# Antibody substitutions on the helical face of a HigB toxin

The target is a HigB family toxin from a type II toxin-antitoxin system of Burkholderiales, and its binding site poses a problem of mixed chemistry. The surface is mostly helical, with acidic and basic side chains scattered among amides, hydroxyls and aliphatic groups. An antibody has to cover the nonpolar patches while offering partners to the polar groups it shields from water.

Target sequence: MRVVGLGVLSAFCDKHADCRKWISNWIADAQASQWTTSHDIKERYPSASFLATNIVIFNVRGNEYRMEIQVAYNAGVVSIKWVGTHDQYTKRMR

Starting antibody Fv: VH: QVQLVQSGAEVKKPGASVKVSCKAFGYTFTKQPIHWVRQAPGQGLEWVGWINPKKDFTNYAQKFQGRVTMTRDTSISTAYMELSRLRSDDTAVYYCARWNKDTRALDIWGQGTMVTVSS VL: DIQMTQSPSSVSASVGDRVTIACRASESILLALNWYQQRPGKAPQLLIYAADDLHSGVPSRFSGSGSGTDFTLTINSLQPEDFATYYCQQIATGPWTFGGGTKLEIK

Co-folded model of the target and the binder:
Amino acid sequence: MRVVGLGVLSAFCDKHADCRKWISNWIADAQASQWTTSHDIKERYPSASFLATNIVIFNVRGNEYRMEIQVAYNAGVVSIKWVGTHDQYTKRMR
Amino acid sequence: QVQLVQSGAEVKKPGASVKVSCKAFGYTFTKQPIHWVRQAPGQGLEWVGWINPKKDFTNYAQKFQGRVTMTRDTSISTAYMELSRLRSDDTAVYYCARWNKDTRALDIWGQGTMVTVSS
Amino acid sequence: DIQMTQSPSSVSASVGDRVTIACRASESILLALNWYQQRPGKAPQLLIYAADDLHSGVPSRFSGSGSGTDFTLTINSLQPEDFATYYCQQIATGPWTFGGGTKLEIK
Repeated sequence: MRVVGLGVLSAFCDKHADCRKWISNWIADAQASQWTTSHDIKERYPSASFLATNIVIFNVRGNEYRMEIQVAYNAGVVSIKWVGTHDQYTKRMR
Repeated sequence: QVQLVQSGAEVKKPGASVKVSCKAFGYTFTKQPIHWVRQAPGQGLEWVGWINPKKDFTNYAQKFQGRVTMTRDTSISTAYMELSRLRSDDTAVYYCARWNKDTRALDIWGQGTMVTVSS
Repeated sequence: DIQMTQSPSSVSASVGDRVTIACRASESILLALNWYQQRPGKAPQLLIYAADDLHSGVPSRFSGSGSGTDFTLTINSLQPEDFATYYCQQIATGPWTFGGGTKLEIK
């Protein structure tokens, strides 16, 4: 997949060094993968939540952080929409 | 035992094509991508591209785009790399290597295939 | 493309020495760095993945460190079998580029 918005992840890792390995591994996985359906993502990330048509929420470092992406399956593109703490995510979903 | 076994050495003239094979043993071939890496004599490693055997998806380094084709035959667990319009600077050992999705690294390498391009 | 610069290009050391090899990325790759060992006449072998995780069967005298752009491979108590060329590889963004290599010669 082509990943857009990597700057959002780099900035978050600068503030939260404990998520660097998980996020680095996720970026490598996404760029090395051809996700054509949500099943492809669920197979690799069973704890991921799938919202609406093309929004995916990942659990970063278990329950510590959340990452929201938007997937254009036909174009092979992933956009990083948001990343934050679990508490910030809870407030965002209100 | 997990291994990758490559086809034998090849001598080619400029302008010809070469097709190198890479047969996988001891693991589920379709679950792990195959990368191709070359090494010119006395030089470092150069990434050529990769193939996802399950989806027949490929990605090539821009330098090789239009000259390289990576394919596979899942019935015999074999990946192929074909390089066309050969030049003398394509003389190298060509390696296939398995991408391990858990480590995100090339954890098993073939023995290499020497391709010599000379007039 | 992300360029990977290794230094030194070669190093000569004695058995028992501590050797450090550097790898620098042209832009941040977070922890997306692998290290490979290539003995003369052999295919490369994986040593370290994710900057600091030892591959199965690799002796504990090998260690990796760094993040972002600057990474190191350290060999503690150098052994005769460590005579090889060492390559880093970034896997953050395609193409998955390698460093130029560091040749380790044992005195």

All structures and binding effects here are computed estimates that await testing at the bench. Residues are numbered sequentially along each chain. Each candidate is compared with the parent sequence, meaning the best design so far.

## Heavy-chain Arg104 to Lys

In the model, Arg104 to Lys seems to diminish affinity sharply. This CDR-H3 arginine forms a salt bridge with target Asp29, hydrogen-bonds to the backbone of target Asn25 and lies against both residues. The lysine candidate cannot be placed reliably on the target, suggesting that positive charge alone is insufficient here. Arginine stays.

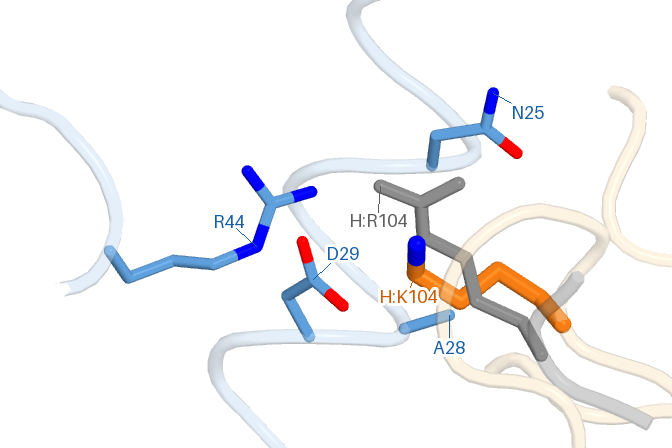
Heavy-chain Arg104 to Lys, with the old side chain in gray, the new one in orange and target Asn25, Ala28, Asp29 and Arg44 in blue. Dashes in these pictures mark polar contacts in a single prediction; the text counts only contacts that most of the models share.

## Light-chain Leu30 to Tyr

The predicted effect of Leu30 to Tyr is reduced target engagement. In CDR-L1, leucine rests against target Cys13 and Ser24. A larger phenolic ring may fit poorly there, though the candidate yields no dependable structure to show this. The parent sequence is unchanged.

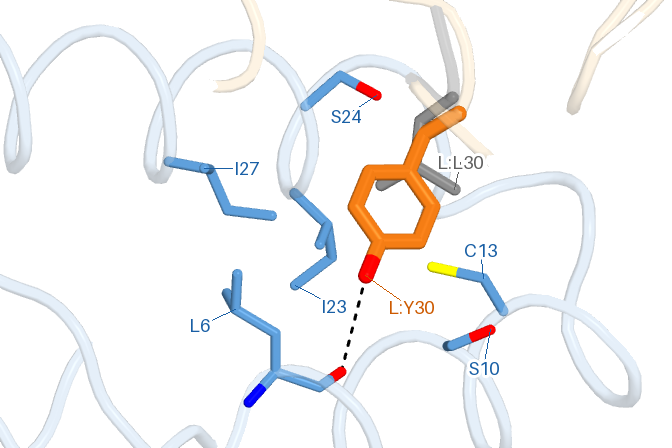
Light-chain Leu30 to Tyr near target Ser10, Cys13, Ser24 and Ile27.

## Heavy-chain Pro33 to Asn

In silico, the Pro33 to Asn candidate's affinity improves over the parent sequence. Proline at this CDR-H1 position has no steady target contact, whereas asparagine hydrogen-bonds to the backbone of target Ala32. The amide supplies a donor that proline lacks, which plausibly explains the gain even though heavy-chain Arg104 loses its hydrogen bond to target Asn25 and its packing against Asp29. The substitution is carried forward.

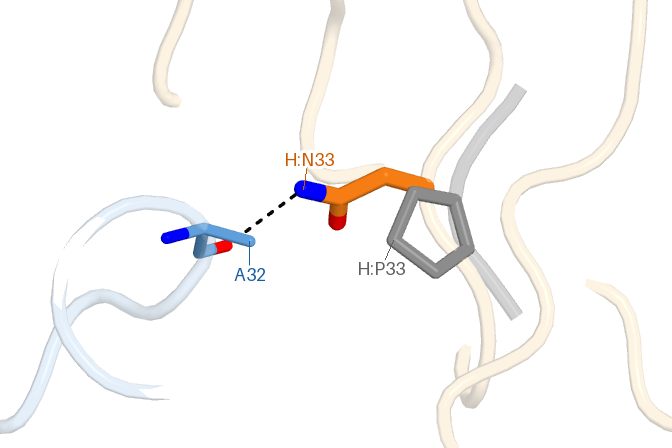
Heavy-chain Pro33 to Asn beside target Ala32.

## Heavy-chain Lys101 to Phe, light-chain Ile91 to Val and Trp96 to Leu

Together, heavy-chain Lys101 to Phe and light-chain Ile91 to Val and Trp96 to Leu seem to enhance predicted affinity. In CDR-H3, Phe101 keeps the backbone hydrogen bond to target Arg44 and adds packing against target Ala32. In CDR-L3, Ile91 only grazes target Ala28, while Val91 makes a backbone hydrogen bond to target Gln31. Light-chain Leu96 lies against that glutamine, as the tryptophan does.

Neighboring contacts shift too. Heavy-chain Trp50 trades target Gln34 for Ala32, and heavy-chain Asn52 loses its hydrogen bond and packing with Gln34. Heavy-chain Trp99 meets target Ala28, and light-chain Ser28 gains a hydrogen bond to target Ser10. Better cover for the two alanines may help, but no single substitution can be credited. All three enter the parent sequence.

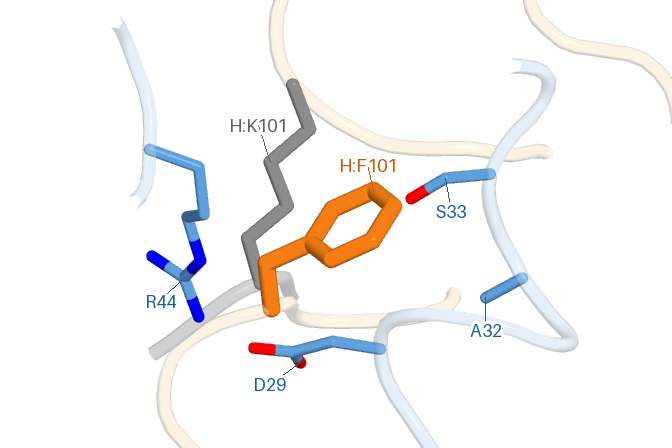
Heavy-chain Lys101 to Phe with target Asp29, Ala32, Ser33 and Arg44.

## Heavy-chain Arg104 to Lys alongside Phe101

With Arg104 to Lys in this background, computed target engagement is greatly reduced. Lysine preserves the packing against target Asn25, Ala28 and Asp29, but loses the salt bridge to Asp29 while staying near positively charged target Arg44. It appears to keep the repulsion without the compensating ion pair, so arginine is retained.

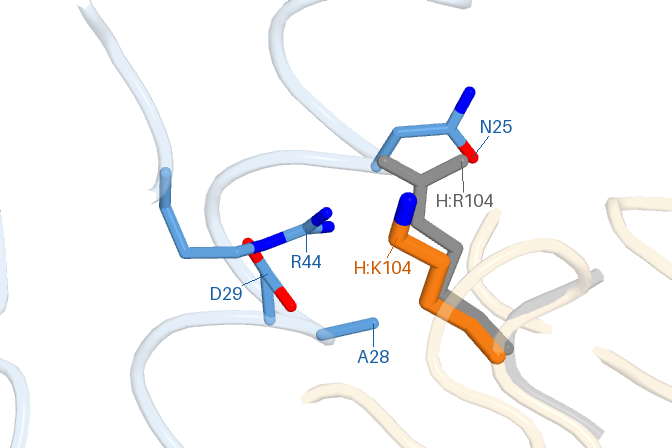
Heavy-chain Arg104 to Lys among target Asn25, Ala28, Asp29 and Arg44.

## Light-chain Leu31 to Trp

The Leu31 to Trp candidate's modelled affinity falls far below that of the parent sequence. This CDR-L1 leucine lies along target Arg20 and Lys21, and its backbone hydrogen-bonds to target Ser24. An aliphatic side chain suits the carbon stems of those basic residues, and an indole may be too bulky, although the candidate's binding geometry is uncertain. Leucine stays.

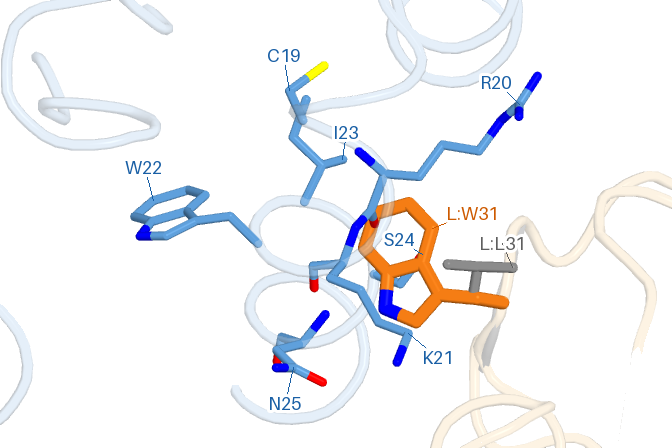
Light-chain Leu31 to Trp, laid onto the parent sequence's pose, near target Arg20, Lys21, Ser24 and Asn25.

## Heavy-chain Phe101 to Tyr

Phe101 to Tyr seems to diminish computed affinity substantially. The backbone hydrogen bond to target Arg44 survives, but the packing against target Ala32 disappears. The added hydroxyl needs room and a polar partner, and it may draw the ring away from the alanine methyl. Phenylalanine is kept.

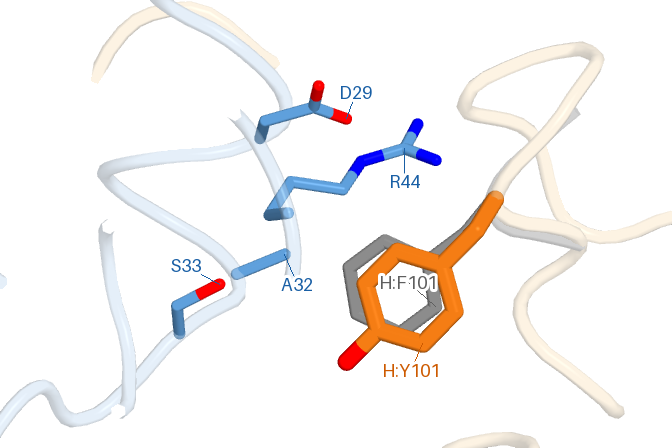
Heavy-chain Phe101 to Tyr with target Asp29, Ala32, Ser33 and Arg44.

## Heavy-chain Trp50 to Val

The predicted effect of Trp50 to Val is a large loss of target engagement. This CDR-H2 tryptophan covers target Ala32. Valine probably lacks the reach to do so and may leave a gap within the antibody, but no reliable complex emerges to confirm either idea. The parent sequence stands.

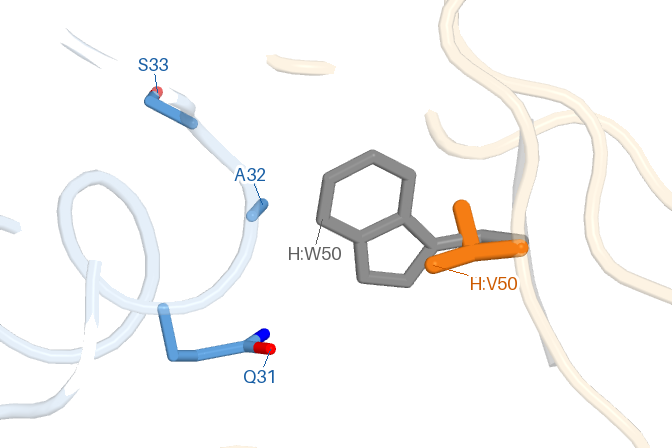
Heavy-chain Trp50 to Val, superimposed on the parent sequence's pose, beside target Gln31, Ala32 and Ser33.

## Light-chain Ser28 to Lys

In silico, the Ser28 to Lys candidate's affinity improves over the parent sequence. Serine in CDR-L1 hydrogen-bonds to target Ser10, while lysine only brushes target Ser10 and Asp14. Heavy-chain Trp99 also loses its contact with target Ala28. These contacts do not explain the gain, though longer-range attraction between the lysine and Asp14 is possible. Lysine is carried forward.

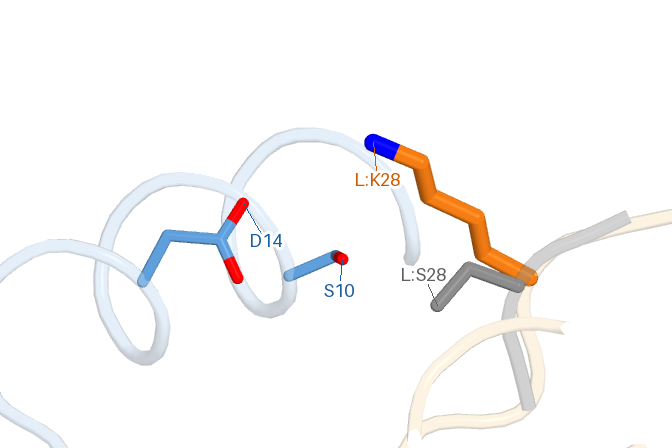
Light-chain Ser28 to Lys near target Ser10 and Asp14.

## Heavy-chain Arg104 to Lys alongside light-chain Lys28

Arg104 to Lys again seems to diminish modelled affinity severely. Both side chains lie against target Asn25 and Ala28 and near Arg44, but only arginine forms the salt bridge with target Asp29. Its longer reach and planar guanidinium group probably suit the position of that carboxylate. Arginine remains.

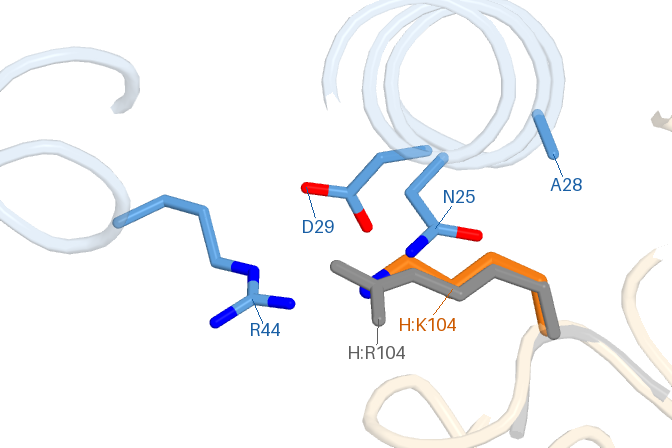
Heavy-chain Arg104 to Lys facing target Asn25, Ala28, Asp29 and Arg44.

## Light-chain Val91 to Thr

With Val91 to Thr, predicted target engagement is reduced. The backbone hydrogen bond to target Gln31 persists, but light-chain Leu96 loses its packing against that residue. Heavy-chain Lys55 gains a hydrogen bond to the backbone of target Gln34. Threonine is close to valine in shape, so its polarity may be what unsettles the CDR-L3 packing. Valine stays.

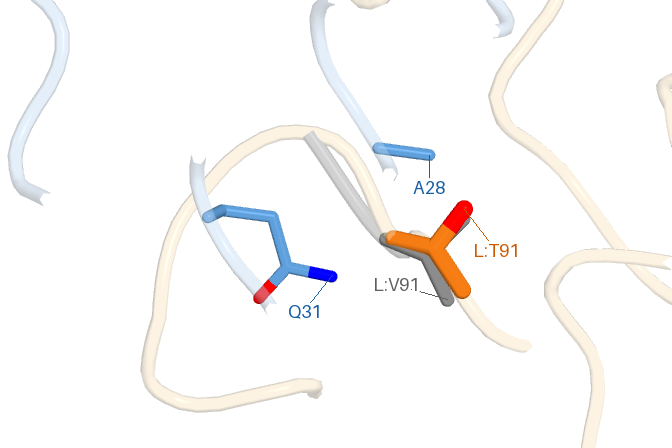
Light-chain Val91 to Thr beside target Ala28 and Gln31.

## Light-chain Leu30 to Ile

The Leu30 to Ile candidate's computed affinity declines relative to the parent sequence. Leucine now sits against target Ser10, Cys13 and Ile27. Isoleucine keeps the first two and exchanges Ile27 for target Leu9 and Arg20. Light-chain Lys28 also settles against target Ser10, and heavy-chain Lys55 hydrogen-bonds to the backbone of target Gln34. Despite these additions, branching closer to the backbone appears to fit less well, and leucine is kept.

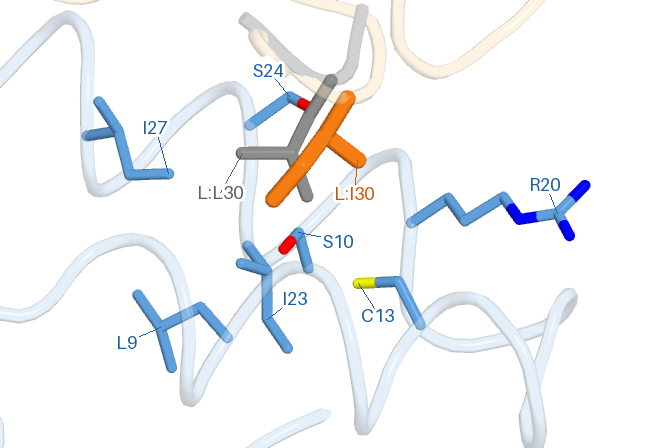
Light-chain Leu30 to Ile among target Leu9, Ser10, Cys13, Arg20 and Ile27.

## Heavy-chain Asn33 to Phe

Asn33 to Phe seems to diminish predicted affinity sharply. A phenyl ring cannot reproduce the amide's hydrogen bond to the backbone of target Ala32, and it may crowd that spot. This remains an inference because the candidate has no trustworthy bound arrangement. Asparagine stays.

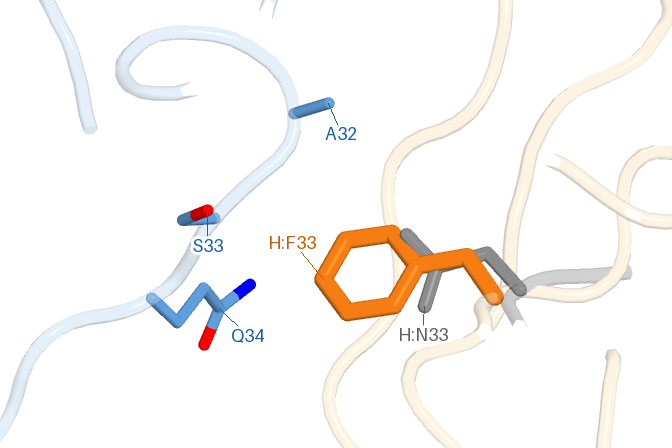
Heavy-chain Asn33 to Phe near target Ala32, Ser33 and Gln34.

## Heavy-chain Arg104 to Ser

The computed effect of Arg104 to Ser is greatly reduced target engagement. Serine only skims target Asn25, Ala28 and Asp29, giving up both the packing and the salt bridge of arginine. Light-chain Ala50 also loses contact with target Lys21. Removing the positive charge near target Arg44 apparently cannot repay these losses, and the substitution is dropped.

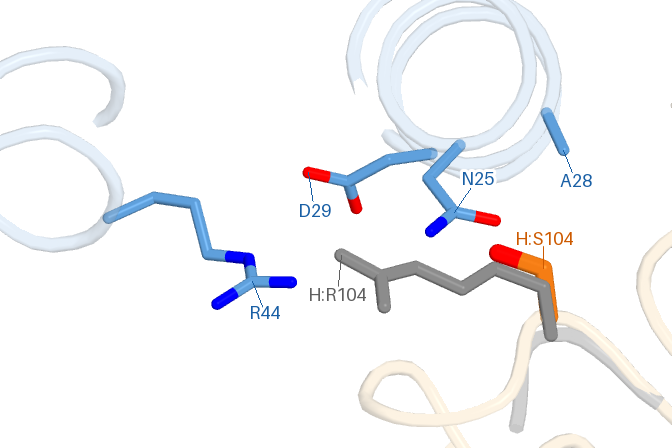
Heavy-chain Arg104 to Ser with target Asn25, Ala28, Asp29 and Arg44.

## Heavy-chain Asn52 to Ser and Phe57 to Tyr, light-chain Lys28 to Ser

In silico, combining heavy-chain Asn52 to Ser and Phe57 to Tyr with light-chain Lys28 to Ser lowers affinity. In CDR-H2, neither residue at position 52 holds a steady target contact, and either ring at 57 rests on target Gln34 and Thr36. Light-chain Ser28 recovers its hydrogen bond to target Ser10. The decline agrees with the earlier preference for lysine there, but the three effects cannot be separated. None is carried forward.

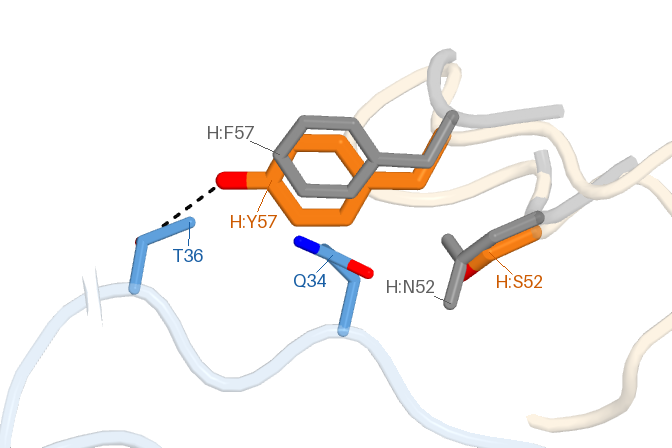
Heavy-chain Phe57 to Tyr and Asn52 to Ser near target Gln34 and Thr36.

## Heavy-chain Trp99 to Ile, light-chain Leu31 to Tyr and Ala50 to Tyr

Heavy-chain Trp99 to Ile with light-chain Leu31 to Tyr and Ala50 to Tyr seems to diminish modelled affinity greatly. In the parent sequence, Trp99 in CDR-H3 covers target Ala32, Leu31 lies along target Arg20 and Lys21, and Ala50 in CDR-L2 also meets Lys21. The candidate may thin one patch while overfilling the other, but its placement is unresolved and no one substitution can be blamed. The parent sequence is retained.

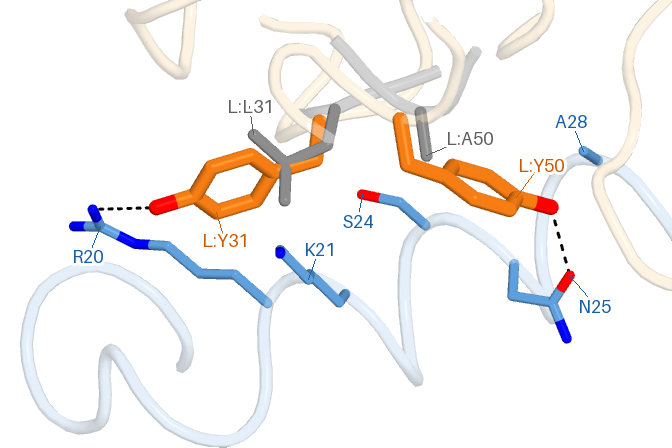
Light-chain Leu31 to Tyr and Ala50 to Tyr near target Arg20, Lys21, Ser24, Asn25 and Ala28.

## The best design and what the target favors

The top-ranked design carries heavy-chain Pro33 to Asn and Lys101 to Phe, with light-chain Ser28 to Lys, Ile91 to Val and Trp96 to Leu. Its predicted binding is far better than that of the start, and its interface is modelled with confidence.

Final antibody Fv: VH: QVQLVQSGAEVKKPGASVKVSCKAFGYTFTKQNIHWVRQAPGQGLEWVGWINPKKDFTNYAQKFQGRVTMTRDTSISTAYMELSRLRSDDTAVYYCARWNFDTRALDIWGQGTMVTVSS VL: DIQMTQSPSSVSASVGDRVTIACRASEKILLALNWYQQRPGKAPQLLIYAADDLHSGVPSRFSGSGSGTDFTLTINSLQPEDFATYYCQQVATGPLTFGGGTKLEIK

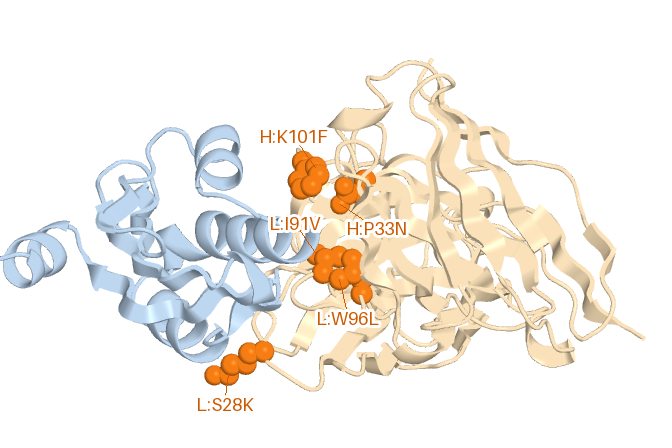
The whole final complex, with the target in pale blue, the antibody in pale orange and side chains that differ from the start as orange spheres.

On the heavy chain, the predictions favor aromatic cover for target Ala32 from Trp50, Trp99 and Phe101, with the small amide of Asn33 bonding to the alanine's backbone. They strongly favor arginine at 104, paired with target Asp29. The modelled interface also has heavy-chain Phe57 against target Gln34 and Thr36, and heavy-chain Lys54 and Lys55 paired with target Glu43 and Asp40, respectively.

On the light chain, the predictions favor leucine at 30, against target Ser10, Cys13 and Ile27, and at 31, along target Arg20 and Lys21. They prefer lysine to serine at light-chain 28, near target Asp14. Light-chain Val91 and Leu96 hold target Gln31 through a backbone hydrogen bond and nonpolar packing, while light-chain Asp52 and Asp53, never varied here, pair with target Lys21.

The predictions argue against large rings at heavy-chain 33 or light-chain 30 and 31, against shrinking heavy-chain Trp50 or Arg104, and against hydroxyls at heavy-chain 101 or light-chain 91. Even lysine for heavy-chain Arg104 or isoleucine for light-chain Leu30 is expected to cost affinity, so side-chain shape appears to matter here along with charge and polarity.